Mutating a nanobody against a Bdellovibrionales OB-fold protein

A tryptophan, offering its broad indole ring from a β-strand, was the most distinctive residue of the site. The target was an OB-fold nucleic acid binding domain-containing protein from unclassified Bdellovibrionales, and the binder was a nanobody. All structures and binding effects described here were computed, and none was measured.

Target sequence, possibly one domain of the protein: MKASKLNVVTGILSPISWNTNNEVVEYSVYTDKDEDILLKGKNLDSNFRFFKNQKVKVSGNFLSSSSDLRVFQASRIEKSDDTV

Starting nanobody: DVQLVESGGGLVQPGGSLRLSCAASGRTSGLLLTGWFRQAPGKEREFVVAIFDDGKTYDAVSLEGRFTISRDNAKNTVYLQINSLRPEDTAVYYCASGELRIFLDGTKRKIKTYWGQGTLVTVSS

A model of the two together, with the target as the first chain:
Amino acid sequence: MKASKLNVVTGILSPISWNTNNEVVEYSVYTDKDEDILLKGKNLDSNFRFFKNQKVKVSGNFLSSSSDLRVFQASRIEKSDDTV
Amino acid sequence: DVQLVESGGGLVQPGGSLRLSCAASGRTSGLLLTGWFRQAPGKEREFVVAIFDDGKTYDAVSLEGRFTISRDNAKNTVYLQINSLRPEDTAVYYCASGELRIFLDGTKRKIKTYWGQGTLVTVSS
């Protein structure tokens, strides 16, 4: 069976983890339900930095995880449009 | 329970200045990163500036130093100084604070975000 579509999460692309020098090491999508969905994504670090603190739509799939946060494997990020 | 209360908003002329305050109360331990967002009518909420508990700051690239954040740890209060106000700065300004967990290797992770109710800044043209 072939998956026909990806999941989409929408929210503000937010830093969620920092190293000891206060440099960002992980990002999340912060949703309108006050949830941080932790993002993973190969070769997406520059996209994360580019969209930092902007409203985004992230396409991908949720991963099975034992962590406190839902984890989303990101495949694509795009800016969400203004509502005006 | 954590409460953030913004104050200092109001009507101001272009070129003027305002100082916004964000007072935190309740269980404030662990609120290591506090910042400001704003939302203009019909626009998406956007990041303005943030400050860590050690005083390090970072801001949105497009703000060109007109916005200065500071903190008073004794009062659990963070301030946003806005100078050279322009009509496009008209927005509701929200204080947000991240409760961070510190791991043994010194890395920090946000485990919860608290938001204030917002304070309106209007720059009349």

Residues are numbered sequentially along each chain, not by an antibody scheme. In the starting model, the target's Trp18 was met by Leu33 of CDR1, Phe52 of CDR2, and Leu100 and Lys110 of CDR3. The binder's Lys108 and Lys110 formed backbone hydrogen bonds with target Trp18 and Ile16, while framework residues reached target Tyr30, Asn53 and Lys55. A script chose the mutations, building each candidate on the current lead, initially this design.

1. Leu33Trp/Arg109Asp was predicted to bind far worse than the starting design. Leu33 had rested against target Trp18, while Arg109 in CDR3 had a hydrogen bond to target Ser17 and a salt bridge to Glu26. The candidate had no reliable pose. Crowding at the indole or repulsion between aspartate and glutamate could each have been responsible.

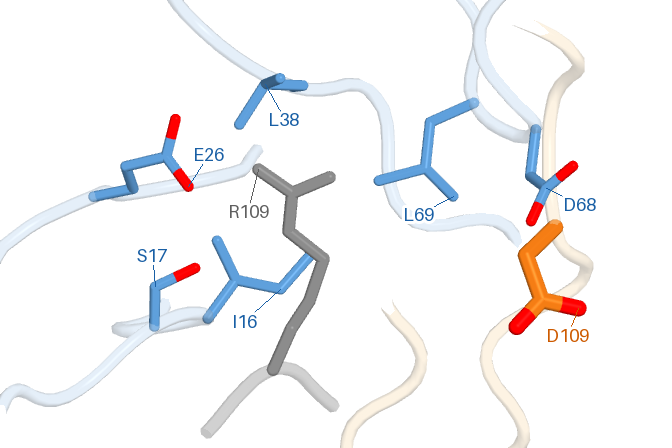
Arg109Asp overlaid on the earlier pose, with the old side chain gray, the new one orange, and target residues including Ser17 and Glu26 blue. Throughout, dashed lines are the polar contacts of just the one model drawn; a bond that most other predictions lack is treated as absent in the text.

2. Phe52Tyr/Gly106Arg was far inferior by the score. Phe52 had lain against target Trp18 and Asn22, whereas Gly106 in CDR3 only grazed target Thr20. One mutation added a hydroxyl to a packed ring, and the other put a long, charged side chain where there had been none. Their effects could not be separated, and the binder's placement became uncertain.

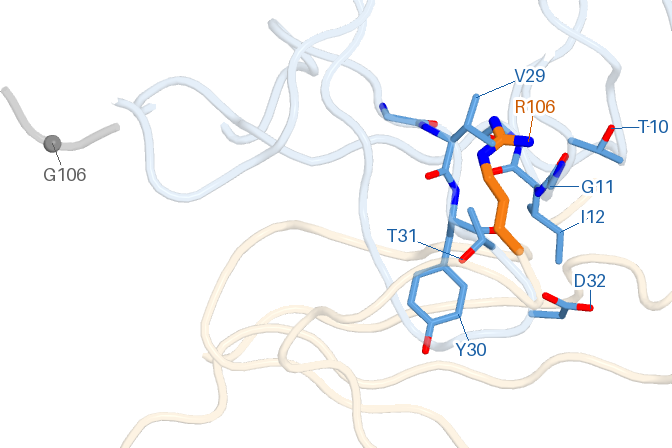
Gly106Arg superimposed on the earlier pose, with target residues including Leu13, Ser28 and Tyr30.

3. Lys56Arg/Gly106Asp gave much worse predicted binding. Lys56 in CDR2 had leaned on target Asn22, and arginine preserved its positive charge. Aspartate added a negative charge to CDR3 and removed glycine's backbone freedom. No dependable pose emerged to show which change mattered.

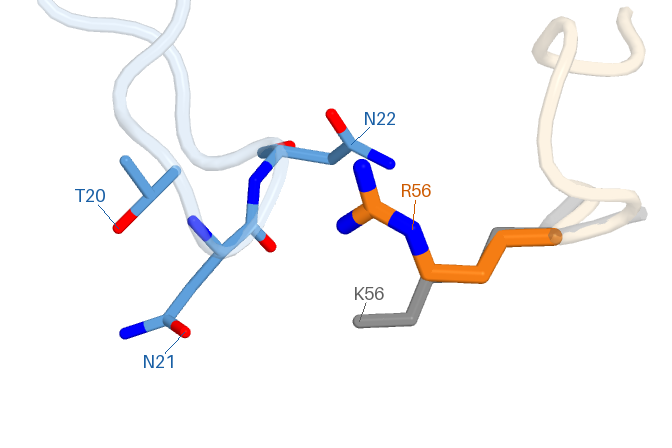
Lys56Arg placed on the earlier pose, with target Thr20, Asn21 and Asn22.

4. With Leu100Gly/Arg109Val, the nanobody was greatly inferior by the score. Glycine removed the CDR3 side chain that had packed against target Trp18, and valine could reproduce neither of arginine's polar bonds to target Ser17 and Glu26. Either loss might explain why the complex could not be modelled with confidence.

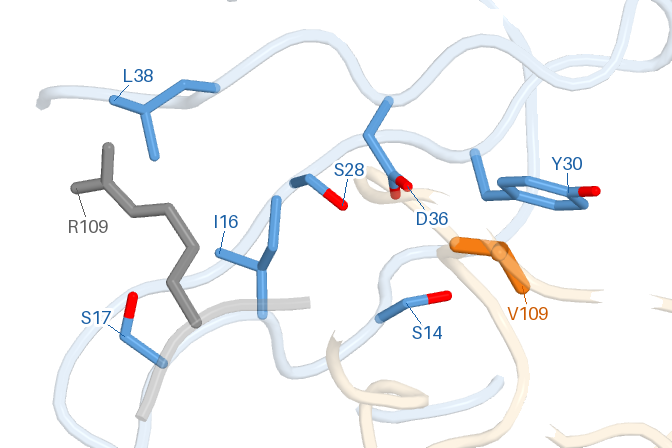
Arg109Val overlaid on the earlier pose, with target residues including Ile16, Ser17 and Leu38.

5. Asp105Asn/Arg109Lys was predicted to bind worse. CDR3 position 105 skimmed target Thr20 both before and after. Lys109 kept the positive charge but lost the bonds to target Ser17 and Glu26, making only light contacts there. Arginine's broad guanidinium group may have suited this spot better than a single amine, although the accompanying mutation left that unproven.

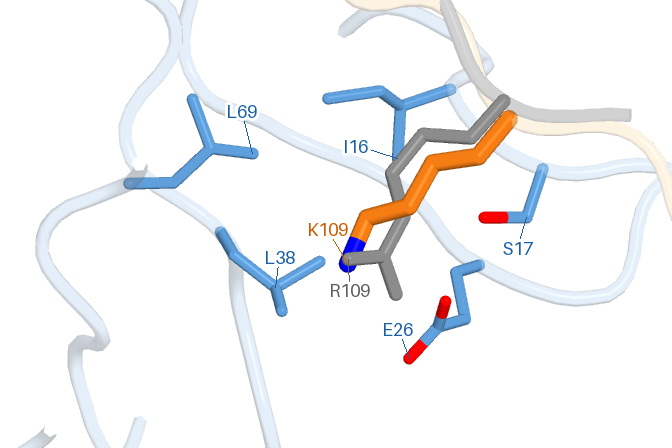
Arg109Lys among target Ile16, Ser17, Glu26, Leu38 and Leu69.

6. Gly106Ser, on its own, was far inferior by the score. Glycine had scarcely reached target Thr20, yet even this small replacement left no trustworthy pose. Lost contact could hardly explain that. Glycine adopts backbone angles that other residues resist, so the shape of CDR3 may have depended on it.

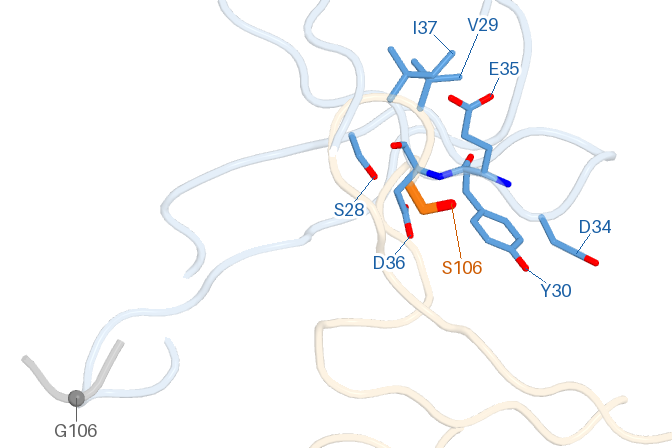
Gly106Ser set onto the earlier pose, with target residues including Ser28, Tyr30 and Asp36.

7. Lys110Phe made predicted binding much worse. This CDR3 lysine had combined a backbone hydrogen bond to target Ile16, packing against Trp18 and a salt bridge to Asp36. Phenylalanine could in principle supply the first two, but not the charge. The missing salt bridge or the ring's bulk was a plausible cause, though the new pose was too uncertain to tell.

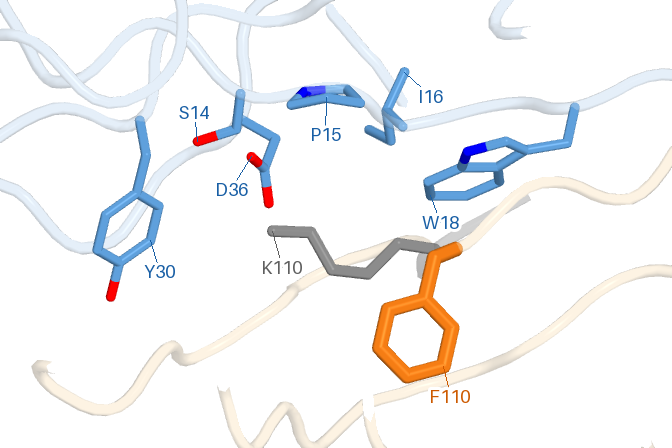
Lys110Phe with target residues including Ile16, Trp18 and Asp36.

8. Tyr58Ile/Arg101Glu proved far inferior by the score, leaving the starting design as the current lead. Tyr58 in CDR2 had made no consistent target contact, and Arg101 in CDR3 had just brushed target Asp68. Reversing a charge near that aspartate might have caused repulsion, but the candidate had no reliable pose and neither mutation was isolated.

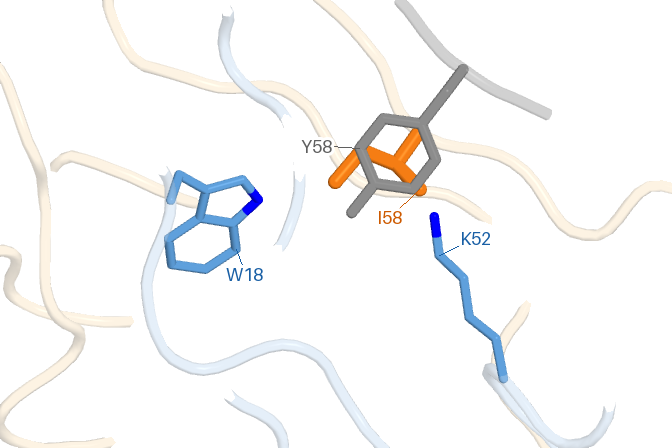
Tyr58Ile with target Trp18 and Lys52.

9. Lys56Arg/Tyr58Ile was predicted to bind better and became the current lead. Arg56 lay against target Asn22 as lysine had, while Ile58 gained packing against target Trp18. Elsewhere, binder Arg109 exchanged its hydrogen bond to target Ser17 for packing, and binder Lys110 stopped packing against Trp18. The new hydrophobic contact was a plausible benefit, but credit belonged to the pair. The result also cast suspicion on their earlier partners, Gly106Asp and Arg101Glu.

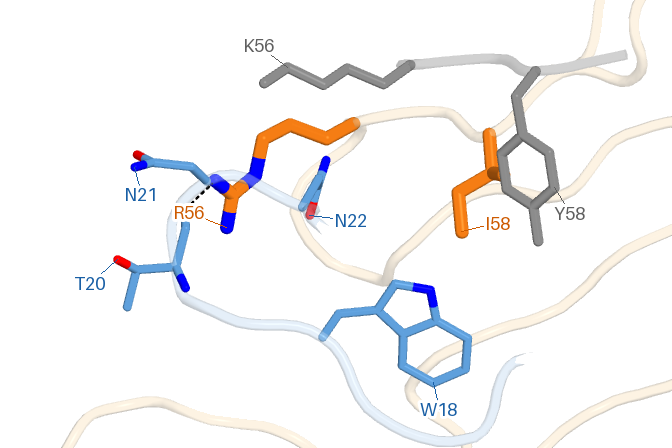
Lys56Arg/Tyr58Ile with target Trp18, Thr20, Asn21 and Asn22.

10. Gly106Ser, repeated on the new lead, was far inferior by the score. Glycine had made only glancing contact with target Trp18 and Thr20, and serine again left the binder without a credible placement. The same result in two backgrounds strengthened the inference that this glycine served the loop's conformation.

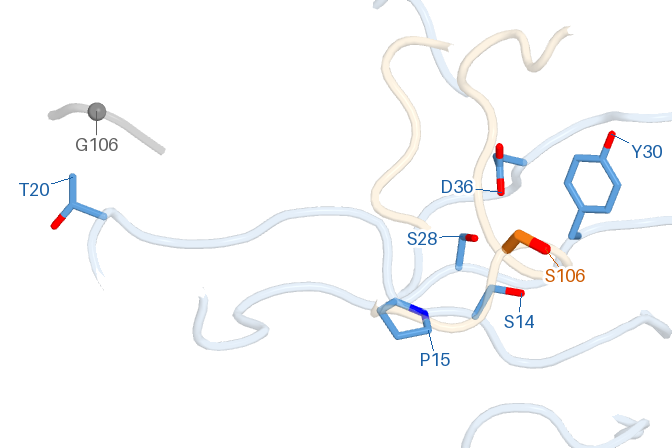
Gly106Ser overlaid on the earlier pose, with target residues including Pro15, Thr20 and Tyr30.

11. Arg56His was superior by the score, so His56 joined Ile58 in the current lead. Histidine packed against target Asn22, as lysine and arginine had, so the contacts did not explain the gain. A compact, largely neutral ring may simply have suited this uncharged target residue better than a long, flexible cation.

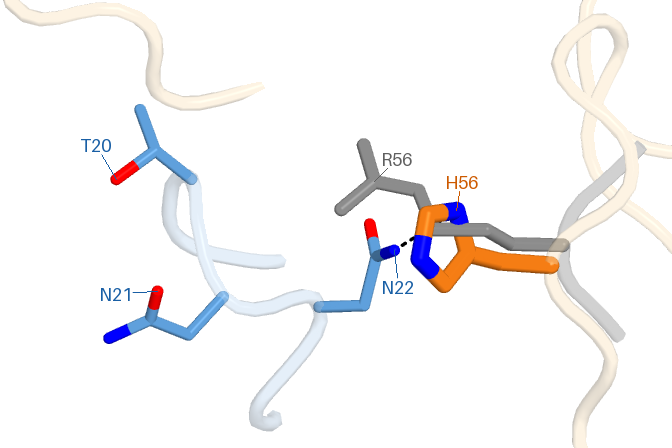
Arg56His beside target Thr20, Asn21 and Asn22.

12. Phe52Tyr/Leu100Gln was predicted to bind far worse. In the current lead, Phe52 rested on target Trp18 and Asn22, while Leu100 only grazed Trp18. Both mutations added polar groups near the indole, where shedding water might have been costly. No reliable pose resulted, and Phe52Tyr again could not be judged apart from its partner.

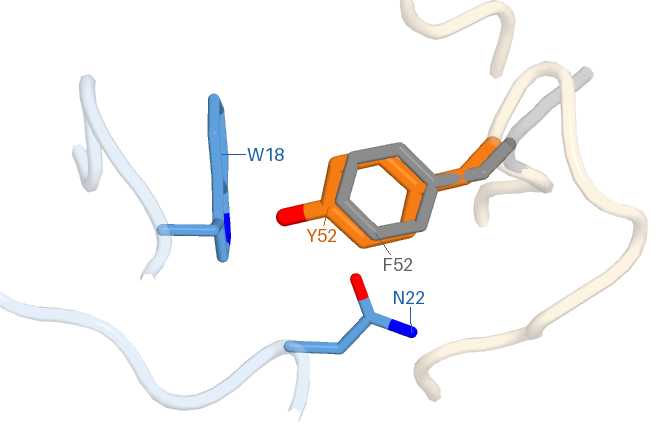
Phe52Tyr superimposed on the earlier pose, with target Trp18 and Asn22.

13. Thr107Ser left the candidate greatly inferior by the score. This CDR3 threonine had lightly touched target Ser17, Trp18, Asn19 and Val25, whereas serine reached only Trp18 and Asn19. Such faint contacts hardly explained so large an effect. Threonine's extra methyl group may also have steadied the backbone next to binder Lys108.

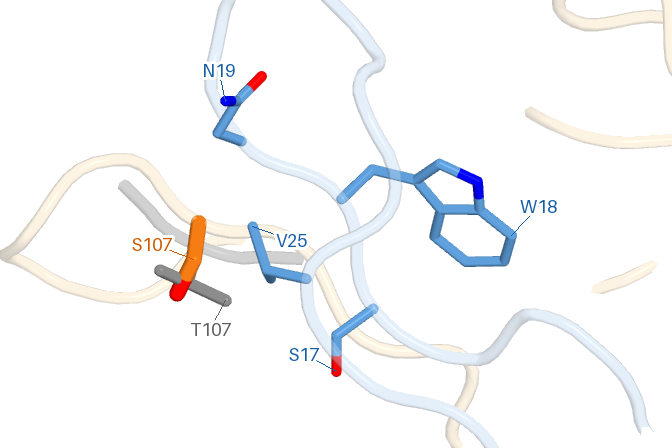
Thr107Ser with target Ser17, Trp18, Asn19 and Val25.

14. For Arg101Glu alone, predicted binding was much worse. In the current lead, Arg101 formed a salt bridge with Asp68 in a target loop. Glutamate would have set one acid against another, and the pose became uncertain. This isolated a mutation from candidate 8 and suggested that complementary charge mattered here.

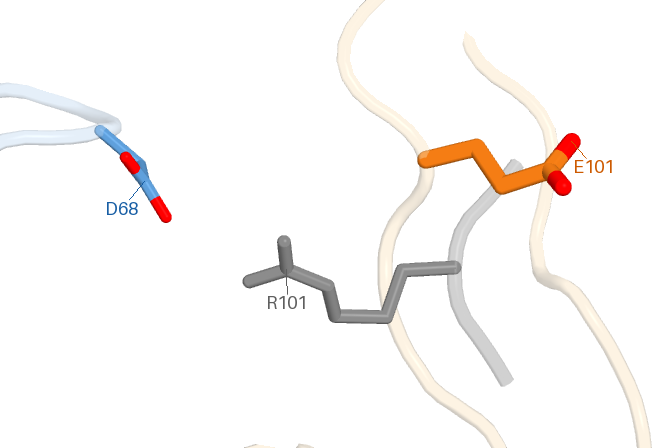
Arg101Glu with target Asp68.

15. Ile58Ala/Leu100Ile was far inferior by the score. Ala58 gave up the packing against target Trp18 and merely brushed Asn53. Ile100 did pack against Trp18, but binder His56 lost its packing with target Asn22, and binder Arg101 its salt bridge to target Asp68. Contact with the indole from CDR3 apparently could not offset these losses, though neither mutation could be blamed alone.

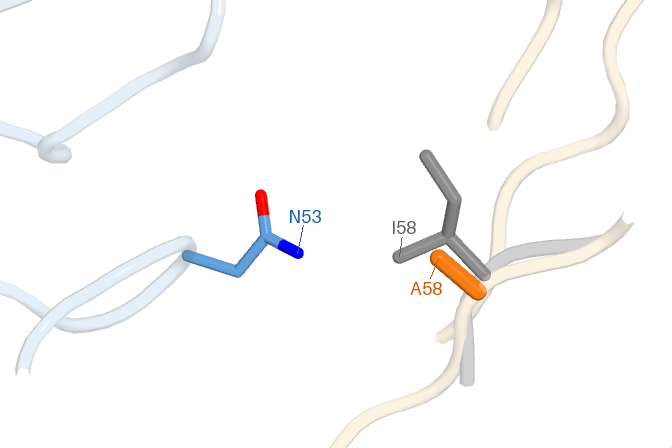
Ile58Ala with target Asn53, the old binder overlaid on the new pose.

16. Thr107Arg/Arg109Val was predicted to bind much worse. Arg107 replaced threonine's light contacts with the salt bridge to target Glu26 that Arg109 had held, and Val109 still packed against target Ser17. Binder Leu100 and Lys110 gained packing on target Trp18, and Lys110 a hydrogen bond to target Ser14, but binder Arg101 lost its bridge to Asp68. The added contacts did not compensate, perhaps because the loop's fit depended on which position reached Glu26.

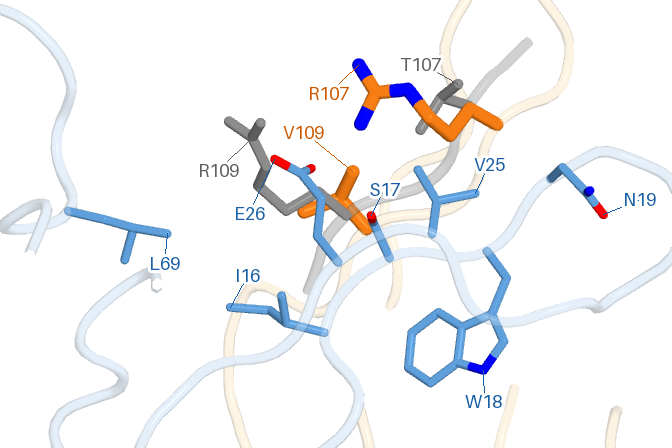
Thr107Arg/Arg109Val with target residues including Ser17, Trp18 and Glu26.

17. Arg109Asn came out far inferior by the score. Arginine had packed against target Ser17 and paired with Glu26, while lying near the like charge of target Lys40. The shorter, neutral asparagine would have removed both repulsion and attraction, and it yielded no dependable pose. Arginine's favorable contacts seemed to outweigh the cost of that neighbor.

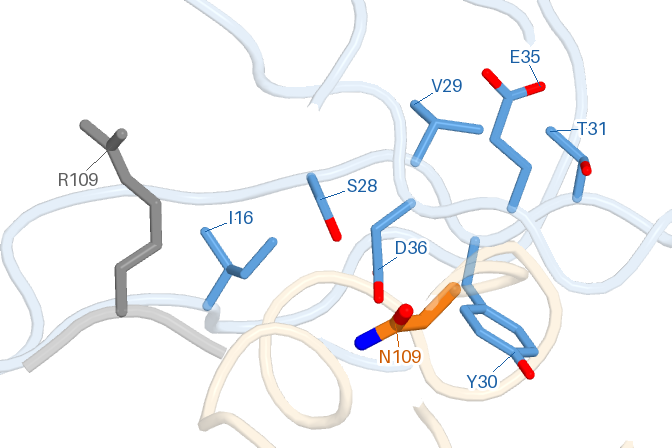
Arg109Asn placed on the earlier pose, with target residues including Ile16, Tyr30 and Asp36.

18. Ile111Val was predicted to bind worse and was not kept. The CDR3 isoleucine had made slight contact with target Asp68 and Leu69, while valine, one carbon smaller, reached only Asp68. Losing a little hydrophobic contact with the leucine was a possible explanation.

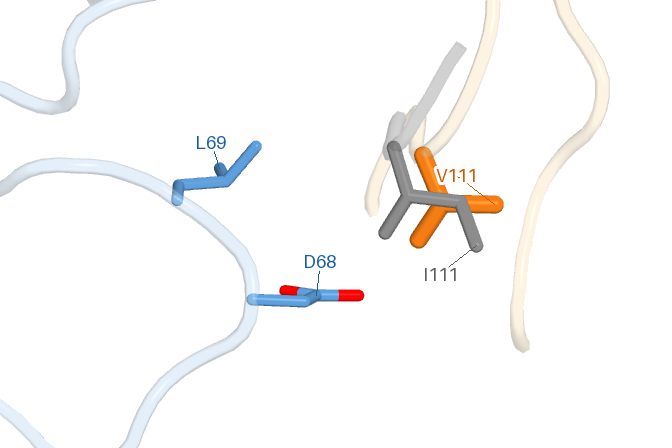
Ile111Val beside target Asp68 and Leu69.

The best design overall was candidate 11, carrying Lys56His/Tyr58Ile relative to the start. It was predicted to bind far better than the starting nanobody, with moderate confidence in the modelled interface.

Final nanobody: DVQLVESGGGLVQPGGSLRLSCAASGRTSGLLLTGWFRQAPGKEREFVVAIFDDGHTIDAVSLEGRFTISRDNAKNTVYLQINSLRPEDTAVYYCASGELRIFLDGTKRKIKTYWGQGTLVTVSS

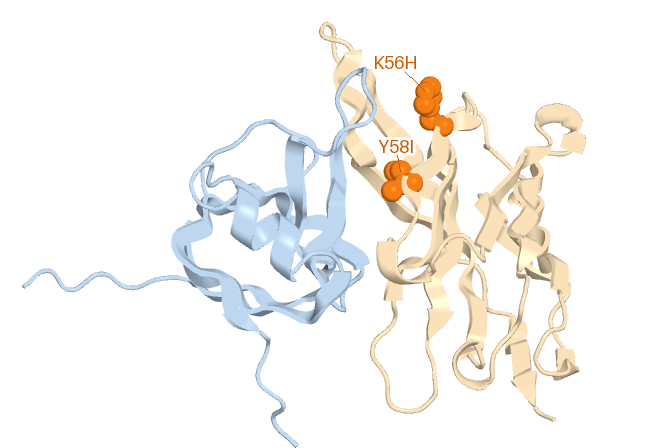
The whole final complex, with the target pale blue, the binder pale orange, and the Lys56His/Tyr58Ile side chains as orange spheres.

The predictions favored a binder that surrounded target Trp18 with hydrophobic side chains, here Leu33, Phe52 and Ile58. Against target Asn22, histidine at binder position 56 was preferred to arginine. In CDR3, the favored design kept the backbone hydrogen bonds from Lys108 and Lys110 to the target strand, and placed a positive side chain at each acidic partner: Arg101 at target Asp68, Arg109 at Glu26 and Lys110 at Asp36. Further contacts, never varied, came from binder Glu44 on target Lys55, Phe47 on Asn53, and Thr113 and Trp115 on Tyr30.

The predictions also favored keeping the binder's Gly106, Thr107 and Ile111, where even small substitutions were costly despite light contact with the target. They argued against neutralizing or reversing the salt-bridging CDR3 charges. Less certainly, because the evidence came from paired mutations, they argued against moving the arginine that met target Glu26, and against trimming the side chains around target Trp18 or making them more polar.